The target was an OmpR/PhoB-type domain-containing protein from Paenibacillus, possibly a single domain of it: MSENIKNVTFLRDHCYVDFDRAIFVNHDLPCALSRIETSLLTCLVSKLGHIVTYGELIIFVTEPITPNELHVHMSRIRKKIEDKSTSNNLISVRGVGYILIST

The starting binder was a nanobody, numbered sequentially along its chain: EVQLVESGGGLVQPGGSLRLSCAASGFTFSSAIMAWYRQAPGKGRELVAGINPNGIIYYADSVKGRFTISRDNAKNTLYLQMNSLRPEDTAVYYCAAWIRVSGGGILSEHWGQGTLVTVSS

Backbone model:
Amino acid sequence: MSENIKNVTFLRDHCYVDFDRAIFVNHDLPCALSRIETSLLTCLVSKLGHIVTYGELIIFVTEPITPNELHVHMSRIRKKIEDKSTSNNLISVRGVGYILIST
Amino acid sequence: EVQLVESGGGLVQPGGSLRLSCAASGFTFSSAIMAWYRQAPGKGRELVAGINPNGIIYYADSVKGRFTISRDNAKNTLYLQMNSLRPEDTAVYYCAAWIRVSGGGILSEHWGQGTLVTVSS
Repeated sequence: MSENIKNVTFLRDHCYVDFDRAIFVNHDLPCALSRIETSLLTCLVSKLGHIVTYGELIIFVTEPITPNELHVHMSRIRKKIEDKSTSNNLISVRGVGYILIST
Repeated sequence: EVQLVESGGGLVQPGGSLRLSCAASGFTFSSAIMAWYRQAPGKGRELVAGINPNGIIYYADSVKGRFTISRDNAKNTLYLQMNSLRPEDTAVYYCAAWIRVSGGGILSEHWGQGTLVTVSS
């Protein structure tokens, strides 16, 4: 069988999202992701490194969210994936959308 | 093979109406995220309206109240009813689909060929 790294996306060394288990792992320390957070990250990963607009984020998740709820969920995602000493993988483009990057 | 075929574009006067259709095949239509995008000359492609499998709908502010997205799962067809058309609505309109790949969380992105809408006196 070929490469068997299913539904895992590294944002940086030792830090990755596991979509099957709905967790973010930071140097072996897991942090749970909600269903909405996992859906938003799936959308962002599908366009990794590119802007995903607010409208695209809202329609690409399978659960209804308002624009205000989107920003709350994105803040929660940022807090879960951020590192005390390193760069921000989740970039806000004010008035437009968000970018998820890997470093 | 995924196919998205747009139709219904044309020349219309300001204030007029058009109905775009997107015939879809090669995937489970009712499970896909479907959208209409447009691209005006010299501009980037922008999301006009989208609909997800749970019936959540998004409209760009510039088209709210004038455009209506709908889907007919029995006919595998996505629609865009465009009313009160304005010259700034002139663009190539694209049907887009995001489809889940084989039970995973990954979405594959598919586009139609586009249909031209010209709003002009």

All structures and binding effects here were computed rather than measured, and they may be mistaken.

The first mutant was Y58R, in the binder's CDR2, where the tyrosine rested against target G55 and I59. In silico it underperformed the starting design, our initial reference. It could not be placed reliably on the target, perhaps because a charged side chain suited this nonpolar patch poorly.

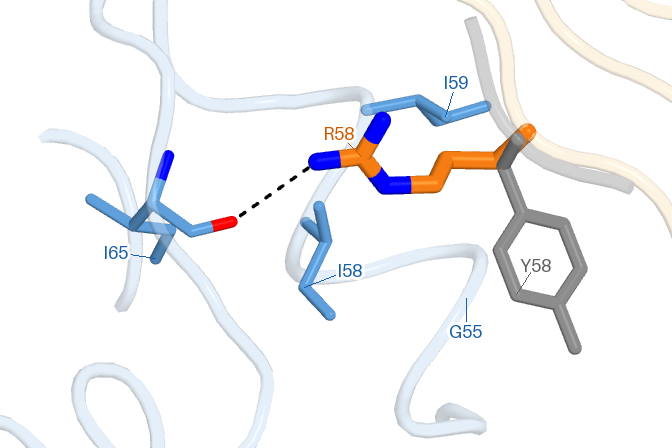
Y58R near target G55, I58, I59 and I65, with the old side chain gray, the new one orange and target residues blue. Only one of the repeated predictions is pictured each time, with dashes for its possible hydrogen bonds; the description keeps to bonds found in a majority of the models.

G50R replaced a CDR2 glycine that only grazed target I59. The predicted effect was negative. No dependable binding arrangement emerged, and there may simply have been too little room for arginine against the target helix.

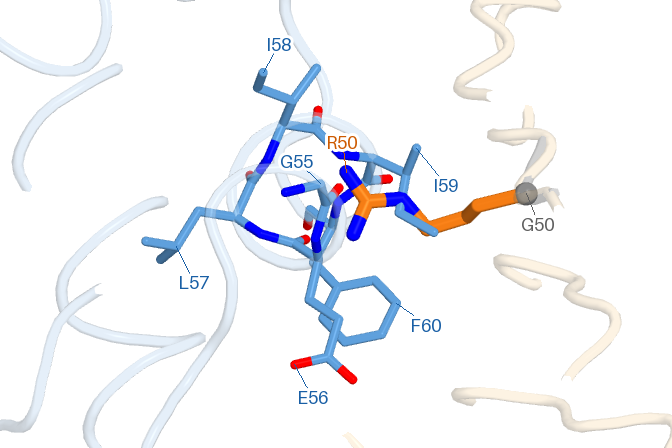
G50R laid onto the reference pose, beside target residues G55 to F60.

Y58L returned to the tyrosine lying on target G55 and I59. This substitution was predicted to be harmless but no improvement, so the reference stayed. Leucine lay against target G55 and E56, and the binder shifted, losing the hydrogen bond from its Y37 to target E56 and bringing its R100 near the similarly charged target R35. Taken with Y58R, this suggested that hydrophobic character mattered more here than the ring itself.

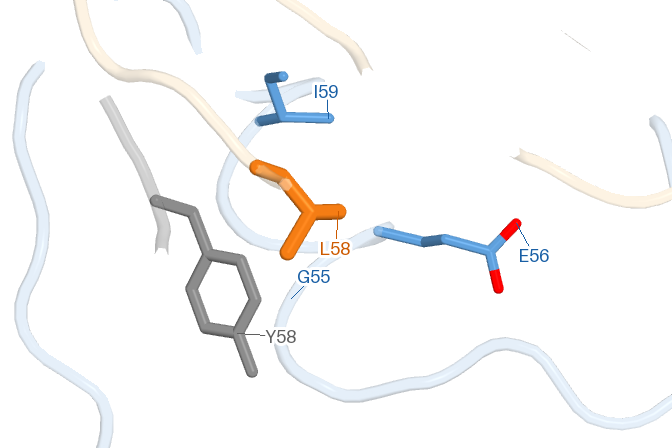
Y58L with target G55, E56 and I59.

Next came N54M, at a CDR2 asparagine that hydrogen-bonded to the backbone of target T62. The mutant was expected to bind about as well as the reference. Methionine leaned on T62 instead, apparently an even trade of polar contact for packing.

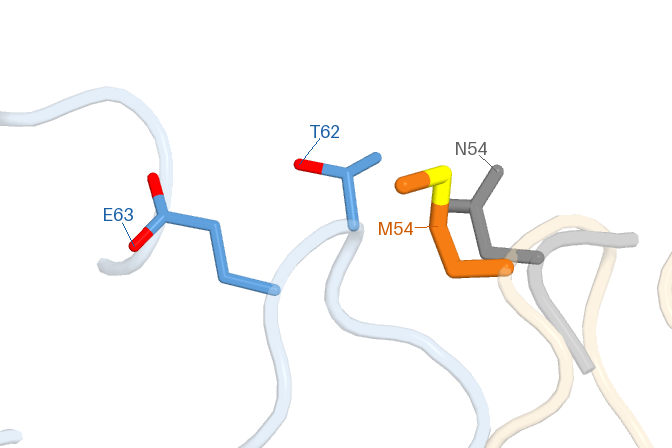
N54M beside target T62 and E63.

In CDR1, F29L changed a residue with no consistent target contact. It was a poorer predicted binder, and its position on the target was uncertain. Contacts did not explain this, although a phenylalanine here often supports the loop's fold.

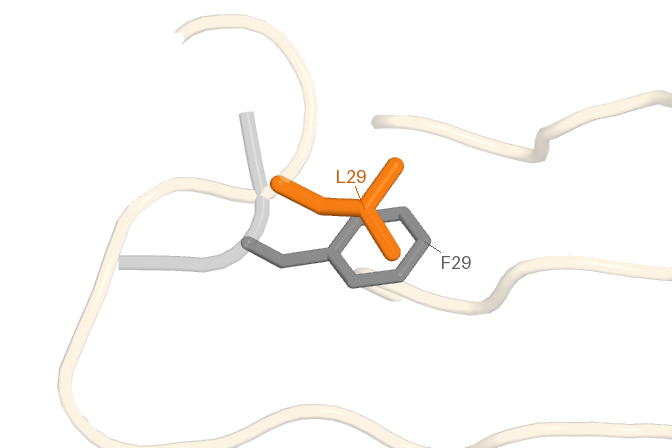
F29L, with no target residue near enough to draw.

W98F shrank the CDR3 ring that sat against target F60. It was predicted to be harmful. With no trustworthy complex to inspect, we could only suppose that the smaller ring filled the site less well.

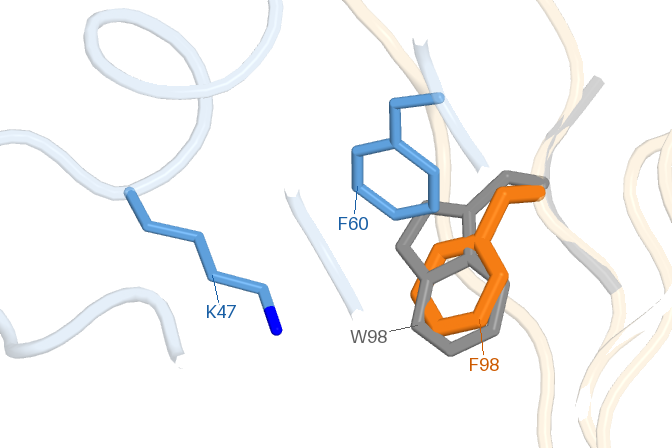
W98F near target K47 and F60.

I56Y put an aromatic ring where a CDR2 isoleucine touched target P64. In silico it matched the reference, which was retained. Tyrosine reached target I58 and P64 and hydrogen-bonded to the backbone of I65, so the site seemed to accept extra bulk without rewarding it.

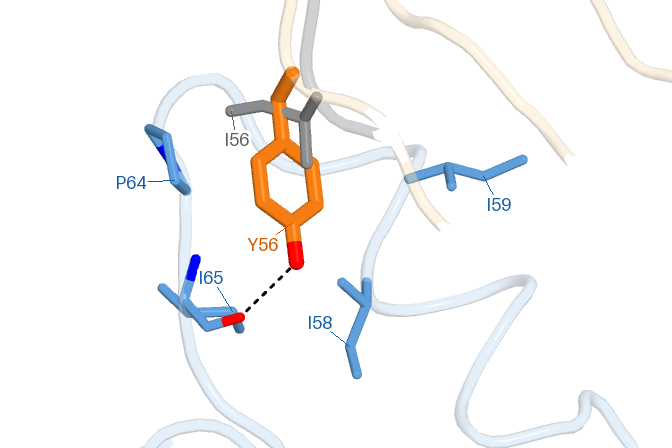
I56Y among target I58, I59, P64 and I65.

E109A removed a CDR3 carboxylate that made only marginal contact with target K47. The mutant was expected to be a weaker binder. It found no convincing placement, possibly because attraction between the opposite charges had helped even without close contact.

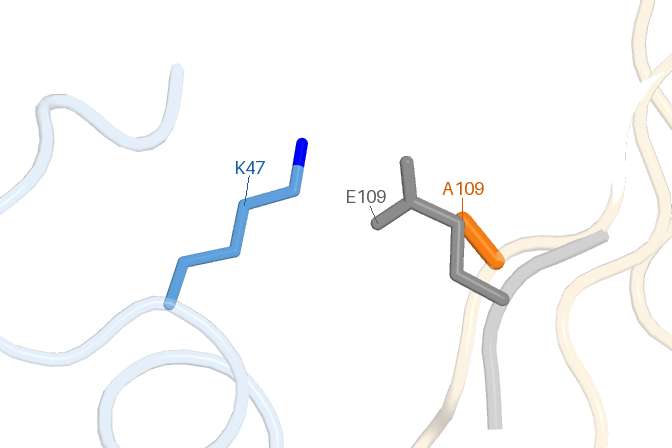
E109A laid onto the reference pose, with target K47.

G104Y added a ring at a CDR3 glycine that just brushed target N7. The predicted effect was neutral, leaving the starting design as the reference. The tyrosine met target F19 and T38, and binder Y37 gained packing against target E56. Why these additions brought no benefit was unclear.

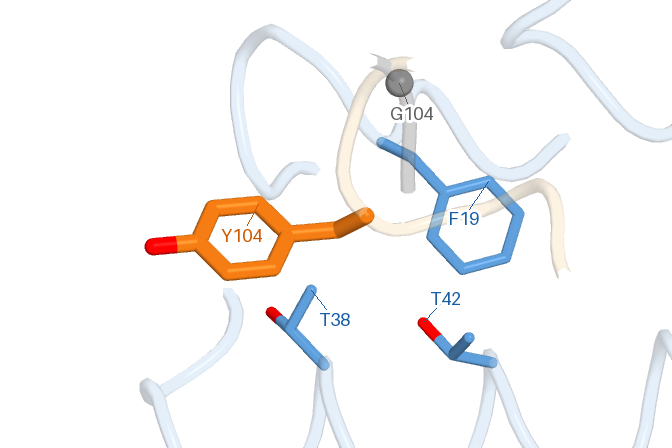
G104Y with target F19, T38 and T42, the old binder laid onto the new pose.

One residue along, G105I replaced a glycine in faint contact with target N7 and T42. This mutant outperformed the reference in silico and took its place. Isoleucine nestled against target N7 and F19, while its backbone hydrogen-bonded to N7. The binder also shifted, bringing its Y58 onto target I58 and its I106 onto target V45. The branched side chain probably covered exposed nonpolar surface and may have stiffened the loop.

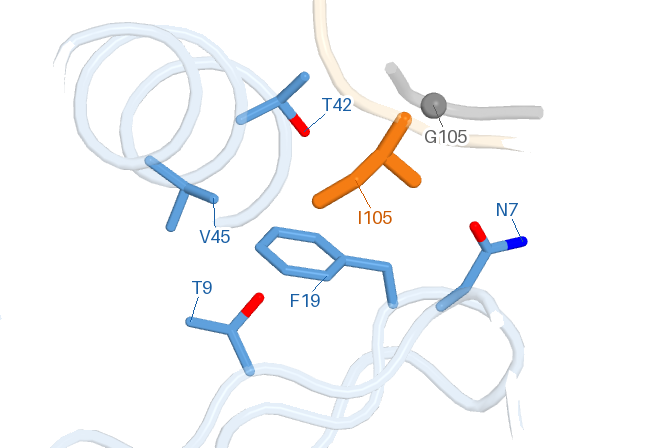
G105I with target N7, T9, F19, T42 and V45.

With G105I carried forward, I56E changed an isoleucine that now lay along target T62, E63 and P64. The predicted effect was strongly negative. No reliable complex was obtained, and a plausible cause was placing a carboxylate against a proline and beside the acidic target E63.

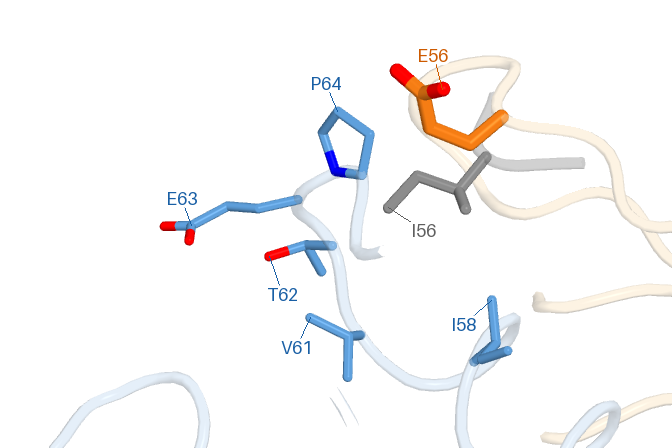
I56E near target I58 and V61 to P64.

W98F was then tried on this reference, where the tryptophan still pressed on target F60. Again it underperformed in silico. Phenylalanine kept that contact, but binder I56 lost target T62 and E63, and binder I106 lost target V45. The smaller ring may have altered how the wider interface sat.

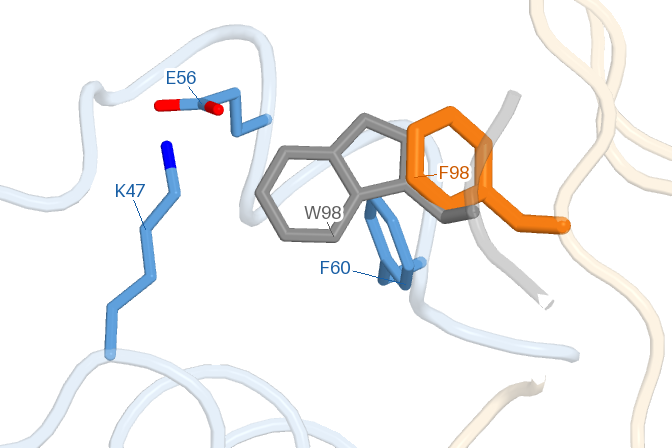
W98F with target K47, E56 and F60.

W98R exchanged the same tryptophan on target F60 for a long, charged side chain. It was predicted to be helpful and became the reference. Arginine hydrogen-bonded to target S46, although it approached the positive target K47. Binder I106 left target V45, and binder L107 lost its backbone hydrogen bond to S46. Reaching a polar partner, which phenylalanine could not bond to in this way, seemed to outweigh those costs.

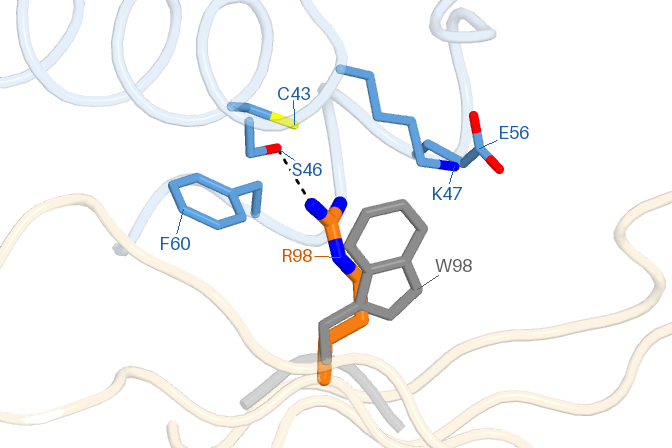
W98R among target C43, S46, K47, E56 and F60.

On the G105I+W98R background, L107W enlarged a CDR3 leucine that touched target S46 and F60. The result was a better predicted binder, and it was adopted as the reference. Tryptophan lay on target F60, and binder R98 now packed there too. The broad ring and the arginine probably enclosed that phenylalanine more fully.

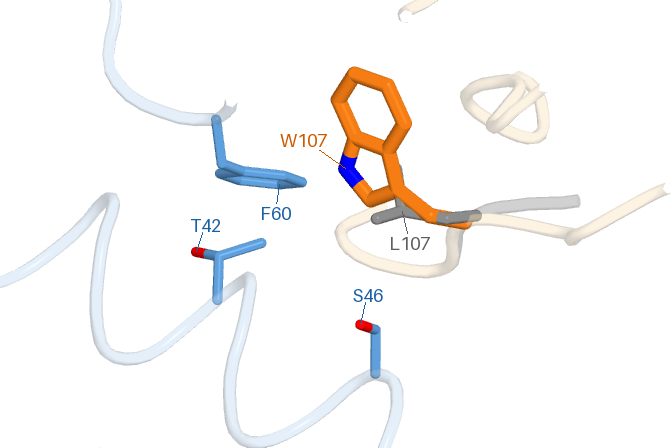
L107W beside target T42, S46 and F60.

I56R brought a positive charge to the position resting on target T62, E63 and P64. This mutant was expected to be a much weaker binder. Arginine hydrogen-bonded to the backbone of target I58 and V61 and still touched E63 and P64, but binder N52 lost its own bond to the V61 backbone. Arginine may have displaced it. Since glutamate also fared badly, the cost of partly burying either charge was a likely common cause.

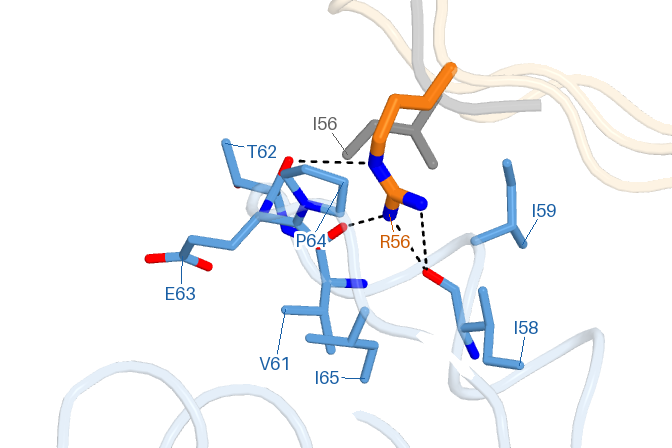
I56R with target I58, I59 and V61 to I65.

I56F offered that same target stretch, T62 to P64, a plain aromatic ring. It was predicted to be harmless, though without gain, and was not kept. Phenylalanine held on to target E63 and P64, supporting the idea that various bulky, uncharged residues could serve here.

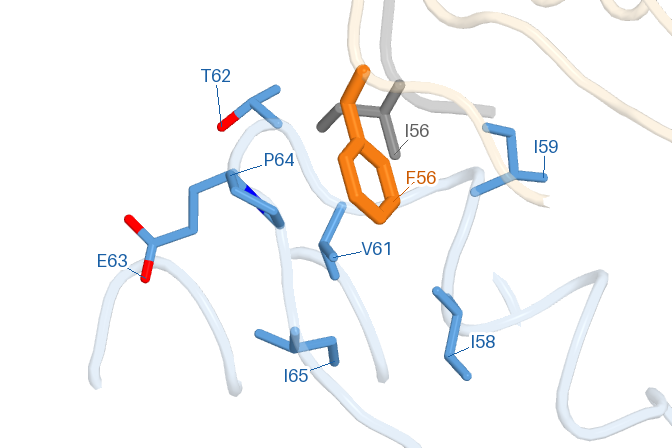
I56F with target I58, I59 and V61 to I65.

N54S shortened the side chain that bonded to the backbone of target T62. In silico it performed on a par with the reference, which stayed. Serine hardly reached T62, so, as with methionine, the hydrogen bond appeared dispensable.

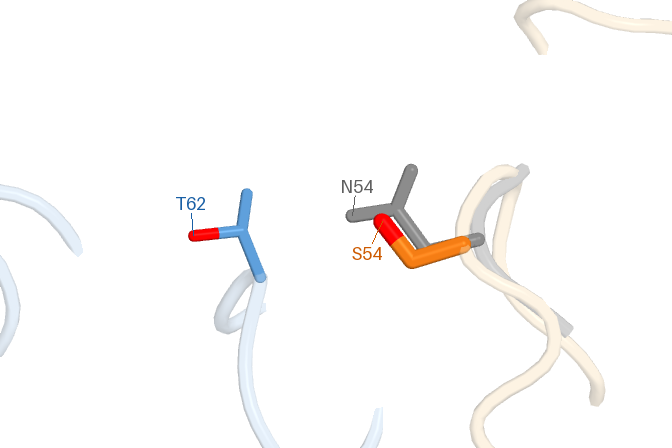
N54S beside target T62.

W107N swapped the tryptophan on target F60 for a small amide. It was a far poorer predicted binder. Asparagine touched target S46 and F60, and binder R100 also met F60, while binder N52 lost its packing on target I59. Those new contacts presumably could not replace a large nonpolar face.

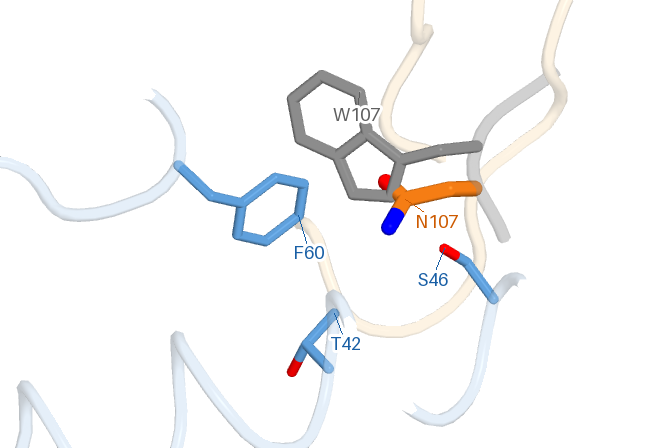
W107N near target T42, S46 and F60.

The best design was therefore W98R+G105I+L107W, a far better predicted binder than the start, with an interface modelled at moderate confidence: EVQLVESGGGLVQPGGSLRLSCAASGFTFSSAIMAWYRQAPGKGRELVAGINPNGIIYYADSVKGRFTISRDNAKNTLYLQMNSLRPEDTAVYYCAARIRVSGGIIWSEHWGQGTLVTVSS

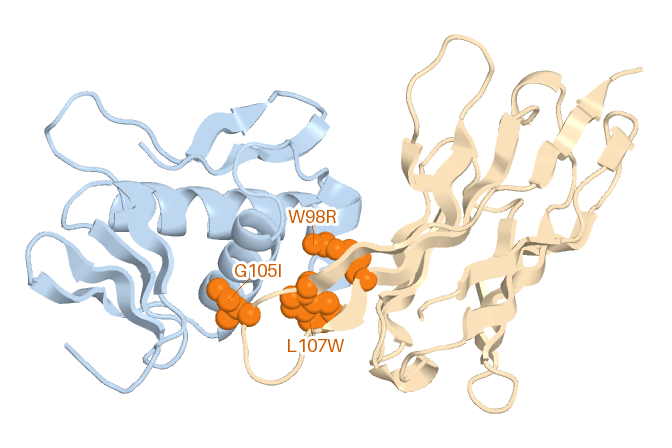
The final complex, with the target pale blue, the binder pale orange and the side chains that differ from the start as orange spheres.

So what did this target want? The predictions favored building CDR3 around the target's phenylalanines: a hydrophobic residue at binder position 105 against target N7, F19 and T42, a large aromatic at 107 on target F60, and arginine at 98 reaching both F60 and S46. They also favored keeping binder E109, which ended in a salt bridge with target K47.

Along target G55 to P64, they favored bulky, uncharged residues at binder positions 56 and 58, while position 54 was tolerant. Binder I33 and L47 supplied packing there, and Y37 and N52 supplied hydrogen bonds, though none of these was varied. The predictions argued against either charge at binder position 56, arginine at 50 or 58, phenylalanine at 98, a small polar residue at 107, and leucine at 29, even though that position made no steady contact with the target.